# Designing an antibody Fv against a DUF2922 protein

A binder at this site has to cover greasy side chains on a helix and its neighboring strands while also accommodating loops that carry charges and polar backbone groups. The target is a DUF2922 domain-containing protein from Bacilli, possibly a single domain of it. Every structure and every effect on binding described here is predicted by computation, not measured.

Target sequence: MKEVLQLSFLTSASKAVHLQIQNPKQPVDPVAVNAAMDAIVGSDIFLFPTGRIIKKVAAKVNTSDTSILTLP

Starting Fv: VH: EVQLEESGGGLVTPGGSLRLSCAASGYTISRLIMSWVRQTPEKRLEWVAFILGAIGFISYPDTVKGRFTISRDDAKNTLYLQMSSLQSEDTAMYYCTRLGKHGLLYWGRGTTLTVSS VL: QAVVTQESALTTSPGETVTLTCRSSTGAEAMVNFANWVQEKPDHLFTGLIGARFKRRAGVPVRFSGSLIGGKAALTITGAQTEDEAIYFCALAYEKHMVFGGGTKLTVL

Predicted complex (target, then binder):
């Protein structure tokens, strides 16, 4: 099973940008995620072509699973 | 105020491994952006890893990706840098840093890594 | 990868105003109001001075200021002091990392 934590933000040009964490530490704690996103916004260190990250938007956990079928 | 104390530096032969530690006092590192920065003998500064809060967002430059691992022990309030496959170009003074608002850096005193045959 | 360029050395005198500059090899897109300035003094004492958008760290003397001049990030020391003799690094933020300049050795004579 694969999990990706996607953090979404707006830049200063009002464009959406994303940061992704592969296989995030379990369990994914919403309080910790919110605090981490606030730290990213407050640090001003992430520069995209559309400007700095200025606002958090959303956090999502995408889960995928693959099962191999045994064929007769 | 905030103190960062690095340790674990030393002399390693090429291909070797070493773990650096950074003990923090004055606040809890699990909520912060923590990083490692190195200064080469040529006095160049290079960012080598950072970790964001308890969620474990981690980033490395291509020069160390796959060889260096940043981690932390929240119970000990300590940041680590595990280094493997060390080469002579990894020789540097390694600093533990905290990134504050507006990207302001708070620096430790550094620990020296020498990779030499 | 972007290369961040600074003057290798500058000399000034006590009381004079001096400006250090910092630019990116990738042109202007990386320069807008995002430079961080760090001071290194002997024995490996690093102090962050100016953060993004020219924000001065609390406790840093007001004689240090950040600006944008001609598409370059700039650190200006207005009325340099002998204790300002140091190496000054700039760092420019990129999507997922920071890149440091080569550092400017400032001599105050």
């Amino acid at each position: 099973m694969k999990e990706v934590l996607q953090l979404s933000f707006l830049t200063s040009a009002s464009k959406a940008v994303h940061l992704q964490i592969q296989n995030p530490k379990q369990p994914v704690d919403p309080v910790a995620v919110n605090a981490a996103m606030d730290a990213i916004v407050g640090s001003d260190i992430f520069l995209f072509p559309t400007g700095r990250i200025i606002k958090k938007v959303a956090a999502k956990v995408n889960t995928s699973d693959t099962s191999i079928l045994t064929l007769p | 105020e905030v103190q960062l104390e690095e340790s674990g530096g030393g002399l390693v032969t090429p291909g070797g491994s070493l773990r650096l530690s950074c003990a923090a006092s004055g606040y809890t590192i699990s909520r912060l952006i923590m990083s490692w920065v190195r200064q080469t003998p040529e006095k160049r500064l290079e960012w080598v890893a950072f970790i964001l809060g308890a969620i474990g967002f981690i980033s490395y430059p291509d020069t160390v990706k796959g060889r260096f691992t940043i981690s932390r022990d929240d119970a000990k309030n300590t940041l680590y840098l595990q280094m493997s496959s060390l080469q002579s170009e990894d020789t540097a003074m390694y600093y533990c840093t905290r990134l504050g608002k507006h990207g302001l850096l708070y620096w430790g005193r550094g620990t020296t890594l020498t990779v030499s045959s | 990868q972007a290369v961040v360029t600074q003057e290798s050395a500058l000399t000034t005198s006590p009381g004079e105003t001096v400006t250090l500059t910092c630019r990116s090899s990738t042109g202007a897109e990386a320069m807008v109001n995002f430079a961080n300035w760090v001071q290194e003094k002997p024995d490996h004492l690093f102090t962050g001075l100016i953060g993004a958008r020219f924000k001065r760290r609390a406790g840093v003397p007001v004689r240090f200021s950040g600006s944008l001049i001609g598409g370059k990030a700039a650190l200006t020391i207005t009325g340099a002091q002998t204790e300002d003799e140091a190496i000054y690094f700039c760092a420019l933020a990129y999507e997922k990392h920071m890149v440091f300049g080569g550092g400017t050795k400032l001599t105050v004579l």

Numbering is sequential along each chain. Each mutant is made from the running best and compared with it.

## The helix and strand face and its surroundings

The first mutant pairs heavy-chain Ile33Leu with Leu99Trp, where the original residues lie against target Ala39 and Ile45, respectively. It is predicted to bind about as tightly as the running best, the starting Fv. Its placement is uncertain, so how the new side chains fit is unknown.

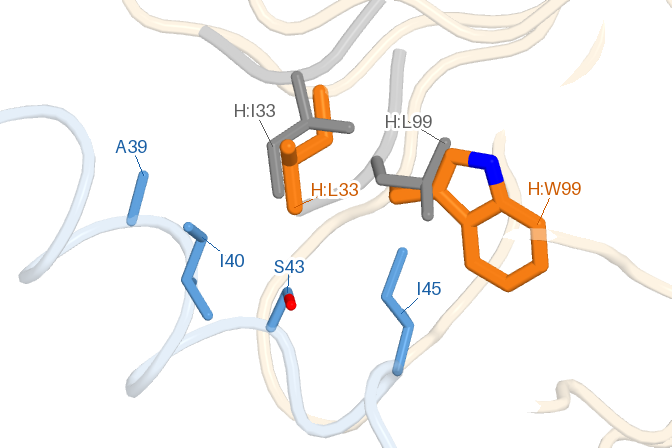
Heavy-chain Ile33Leu and Leu99Trp near target Ala39, Ile40, Ser43 and Ile45, with old side chains gray, new ones orange and target residues blue. Throughout, dashed lines are the polar contacts of just the one model drawn; only those that persist from model to model count as bonds in the text.

Heavy-chain Phe57Ser comes with light-chain Asn33Lys. Phe57 covers target Leu19, Ile21 and Phe46, while Asn33 has no consistent partner. The computed result is parity with the running best. No dependable pose emerges to explain why losing the ring seems tolerated.

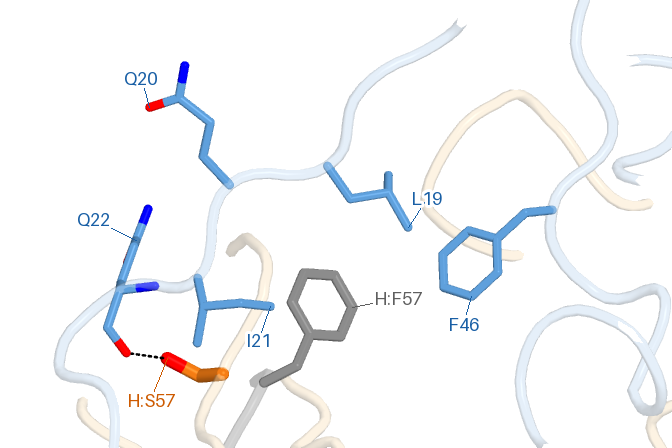
Heavy-chain Phe57Ser beside target Leu19, Gln20, Ile21, Gln22 and Phe46.

Consider light-chain Ala30Thr, at a CDR-L1 position that grazes target Leu47. Predicted affinity is about level. The threonine's contacts are unresolved, but so peripheral a position may have little influence.

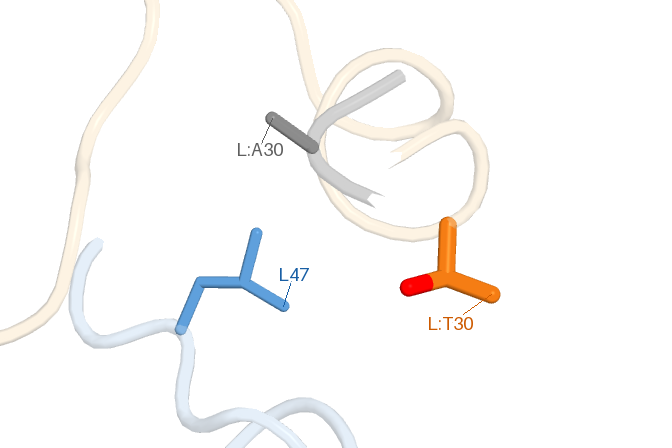
Light-chain Ala30Thr near target Leu47, with the mutant superimposed on the earlier design's pose.

Heavy-chain Leu52Met and Phe57Arg both alter CDR-H2, where Leu52 rests on target helix residues Ala36 and Ile40, and Phe57 on Leu19, Ile21 and Phe46. Together they weaken predicted binding, and the pose is unreliable. A charge on this greasy patch could be costly, though the methionine may equally be responsible.

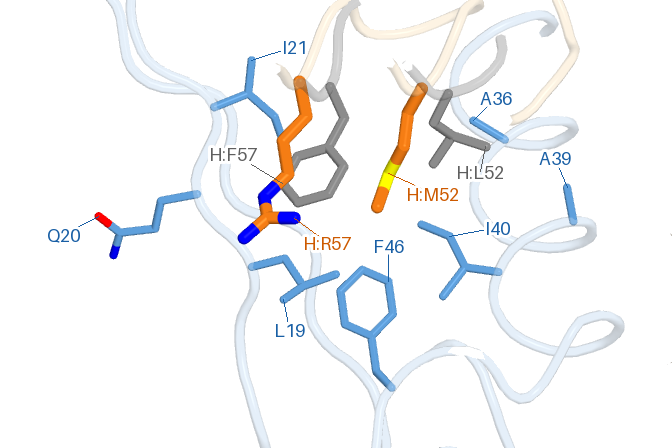
Heavy-chain Leu52Met and Phe57Arg among target Leu19, Ile21, Ala36, Ile40 and Phe46.

## The loop around target Asp44

Light-chain Glu95Gly strips the side chain from a CDR-L3 residue whose backbone hydrogen-bonds to that of target Leu47. Binding is expected to persist essentially unchanged. Glycine keeps the bond, which needs no side chain.

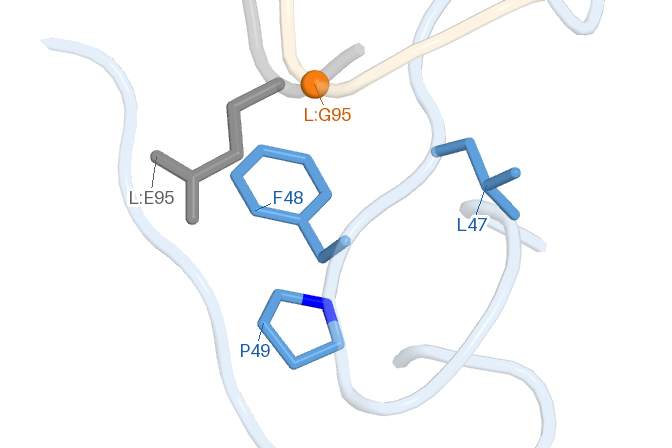
Light-chain Glu95Gly beside target Leu47, Phe48 and Pro49.

Heavy-chain His102Lys replaces a CDR-H3 residue that makes a backbone hydrogen bond with target Gly42 and also bonds to Asp44. The mutant is modelled as about as tight a binder as the running best. Lysine loses the Asp44 bond but pairs its backbone with Gly42 and Ser43, which may compensate.

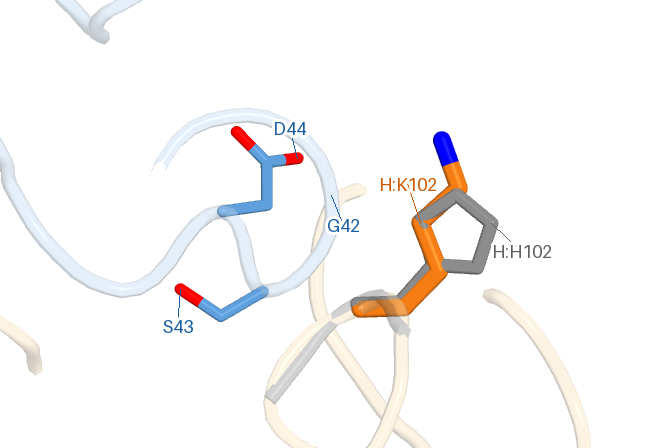
Heavy-chain His102Lys with target Gly42, Ser43 and Asp44.

Heavy-chain Gly103Ser is examined together with light-chain Phe34His. Gly103 pairs with the backbone of target Ser43, and Phe34 leans on target Leu47 and Arg52. The prediction is again a tie. Serine keeps the pairing and adds a side-chain bond to the Ser43 backbone, while histidine retains the ring's partners and reaches Asp44. Both seem to fill the old roles without improving on them.

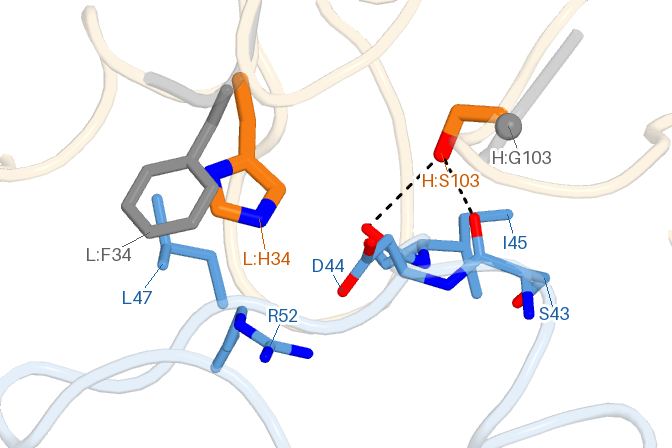
Heavy-chain Gly103Ser and light-chain Phe34His around target Ser43, Asp44, Leu47 and Arg52.

Consider heavy-chain Gly103Arg, at the same partner of target Ser43. Computed affinity is neither raised nor lowered appreciably. Arginine preserves the pairing, bonds to the target's Asp44 backbone and lies along Asp44 and Ile45, which heavy-chain Ile33 also reaches. However, heavy-chain Leu52 leaves target Ala36 and light-chain Ala93 leaves Ile45, so gains and losses may cancel.

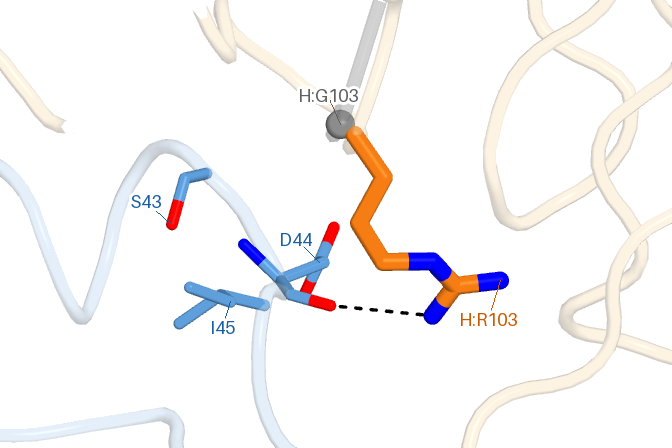
Heavy-chain Gly103Arg against target Ser43, Asp44 and Ile45.

Light-chain Arg53Ile, in CDR-L2, removes a salt bridge to target Asp44. It has no clear effect on predicted binding. Isoleucine finds no lasting partner, light-chain Ala52 loses Asp44, and light-chain Met98 picks up target Ile45. The bridge may be worth little, as is common for charge pairs exposed to water. None of the changes so far is carried forward.

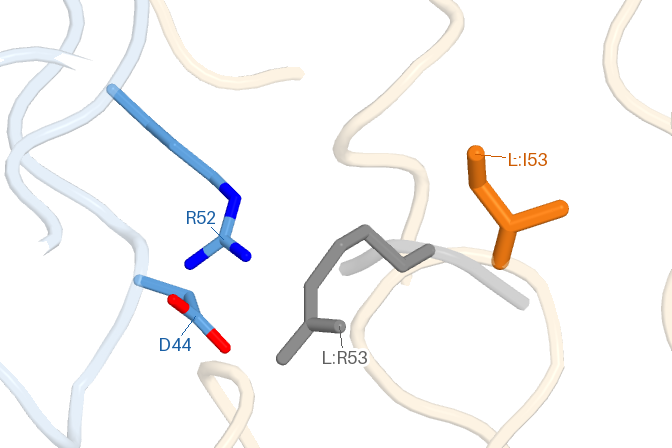
Light-chain Arg53Ile near target Asp44 and Arg52.

## CDR-H2, the helix and the loop around target Pro24

Heavy-chain Leu52Met is combined with Ile55Ser. Leu52 covers target Ala36 and Ile40, and Ile55 covers Ala32, Val33 and Ala36. Binding is predicted to deteriorate, and the mutant cannot be placed with confidence. Serine would offer the helix less hydrophobic cover, but Leu52Met appears in both weakened mutants, so the cause stays open.

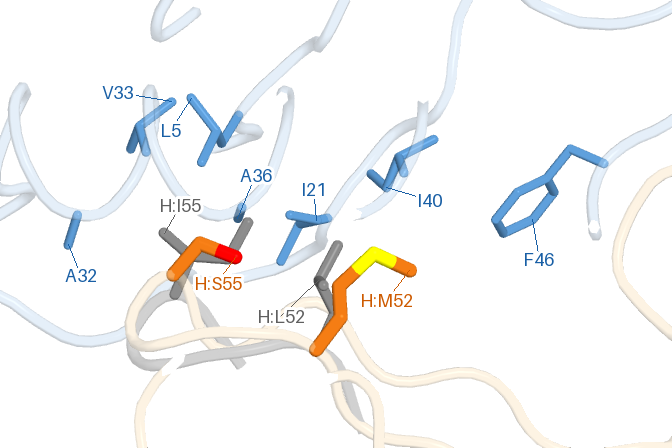
Heavy-chain Leu52Met and Ile55Ser near target Ala32, Val33, Ala36 and Ile40.

Heavy-chain Gly56Asn adds a side chain where glycine only brushes target Ile21. The mutant is predicted to bind far more tightly and becomes the running best. Asparagine hydrogen-bonds to the backbone of target Asn23 and nestles against Pro24 and Lys25. Heavy-chain Ile55 gains a backbone bond with Lys25, and Phe57 extends to target Ile40. The likely benefit is that a compact amide engages a previously unused loop and helps seat its neighbors.

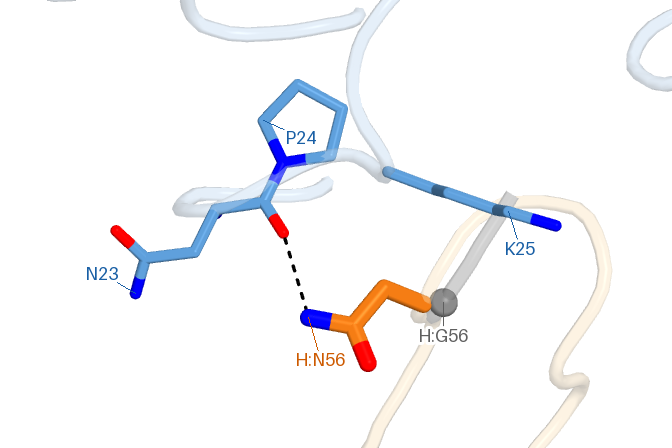
Heavy-chain Gly56Asn with target Asn23, Pro24 and Lys25.

## The light chain at target Leu47

Light-chain Asn33Tyr and Phe34Lys are examined together. Asn33 has no regular contact, while Phe34 now lies against target Asp44, Leu47 and Arg52. The computed result is a large loss relative to the running best. Tyrosine takes over Leu47 and Arg52, and lysine only skims Leu47. Heavy-chain Arg31 and Ile33 gain helix contacts and light-chain Glu95 meets target Phe46. Meanwhile, heavy-chain Phe50 loses Phe46, Ile55 its bond to target Lys25, and Asn56 its contact with target Pro24.

The whole Fv appears to shift. Lysine lacks the ring shared by phenylalanine and histidine and may be repelled by target Arg52, but the bulky tyrosine could also be the cause.

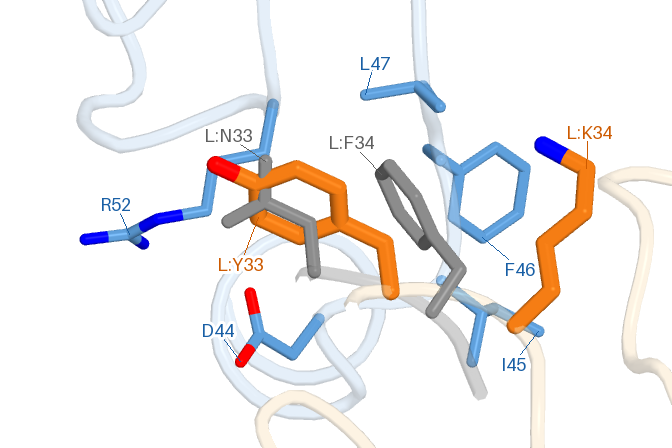
Light-chain Asn33Tyr and Phe34Lys near target Asp44, Phe46, Leu47 and Arg52.

Consider light-chain Glu95Gly in the Asn56 background, where the glutamate has only glancing contact with target Ile45, Phe46 and Leu47. Predicted affinity stays about the same, and the change is not kept. Glycine restores the backbone bond to Leu47, apparently with little net benefit.

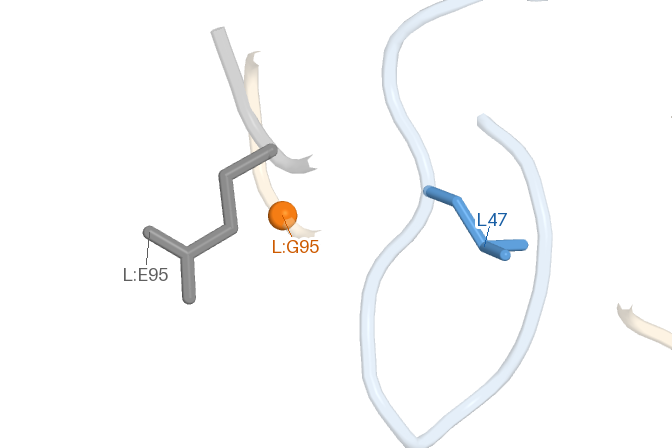
Light-chain Glu95Gly next to target Leu47.

## The helix face and the interface rim

Heavy-chain Leu52Glu puts an acid where leucine meets target Ala36 and Ile40. It weakens modelled binding. Glutamate keeps Ala36 but loses Ile40, and a carboxylate probably pays to shed water against this nonpolar surface.

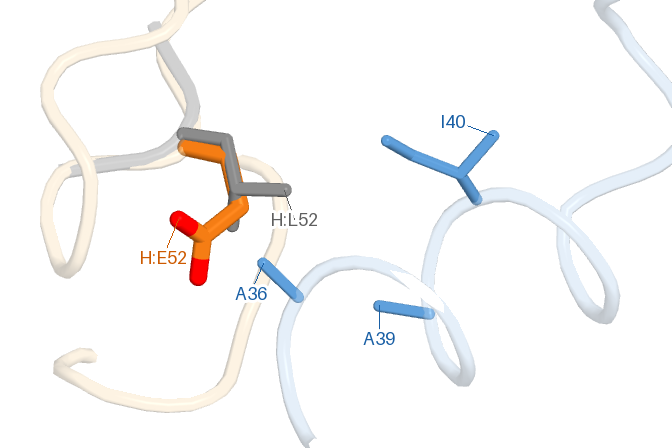
Heavy-chain Leu52Glu facing target Ala36, Ala39 and Ile40.

Heavy-chain Ala54Ser accompanies light-chain Glu95Gln. Ala54 lightly touches target Lys25 and Ala32, and Glu95 grazes Ile45, Phe46 and Leu47. Binding is predicted to improve, making this the running best. Serine remains peripheral, now also brushing target Ala36, and glutamine makes the backbone bond to Leu47. Glycine made that bond without a gain, so these contacts do not explain the improvement, and neither change can be credited alone.

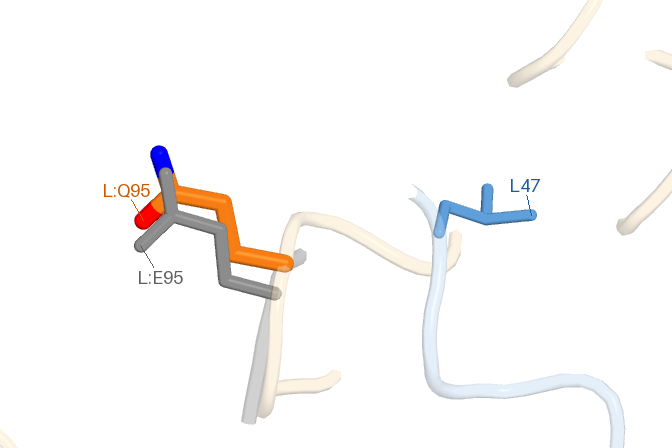
Light-chain Glu95Gln beside target Leu47.

## The resulting complex

The best design overall carries heavy-chain Ala54Ser and Gly56Asn with light-chain Glu95Gln. It is predicted to bind far better than the starting Fv, with a confidently modelled interface.

Final Fv: VH: EVQLEESGGGLVTPGGSLRLSCAASGYTISRLIMSWVRQTPEKRLEWVAFILGSINFISYPDTVKGRFTISRDDAKNTLYLQMSSLQSEDTAMYYCTRLGKHGLLYWGRGTTLTVSS VL: QAVVTQESALTTSPGETVTLTCRSSTGAEAMVNFANWVQEKPDHLFTGLIGARFKRRAGVPVRFSGSLIGGKAALTITGAQTEDEAIYFCALAYQKHMVFGGGTKLTVL

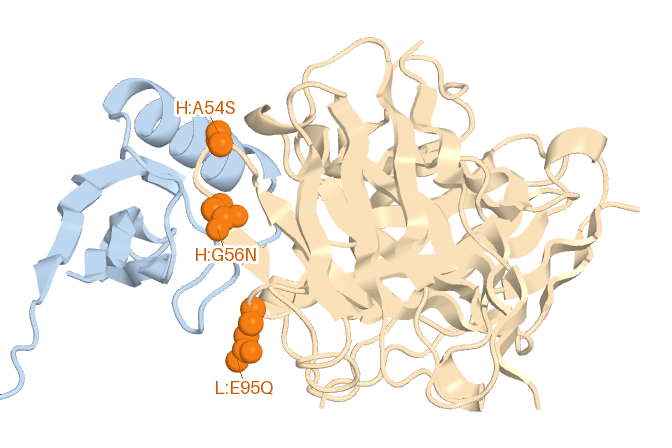
The final complex, with the target pale blue, the binder pale orange and side chains that differ from the start shown as orange spheres.

## What this target wants

The predictions favor a CDR-H2 that combines hydrophobic cover with a polar anchor. Heavy-chain Asn56, bonded to the target's Asn23 backbone, gives the clearest gain. Beside it, Leu52 covers target Ala36 and Ile40, and Ile55 reaches Leu5, Ile21, Val33 and Ala36. Heavy-chain Ile33, Phe50 and Phe57 surround target Phe46, although Phe57 is not shown to be essential.

The target loop from Gly42 to Leu47 is held partly through backbone bonds from heavy-chain 102 and 103 and light-chain 95, which accept varied side chains. The models favor keeping a ring at light-chain 34, and heavy-chain Ser54 with light-chain Gln95 as a pair. The salt bridge to target Asp44 appears dispensable.

The predictions argue against an acid at heavy-chain 52, against Met52 combined with Arg57 or Ser55, and most strongly against light-chain Tyr33 with Lys34.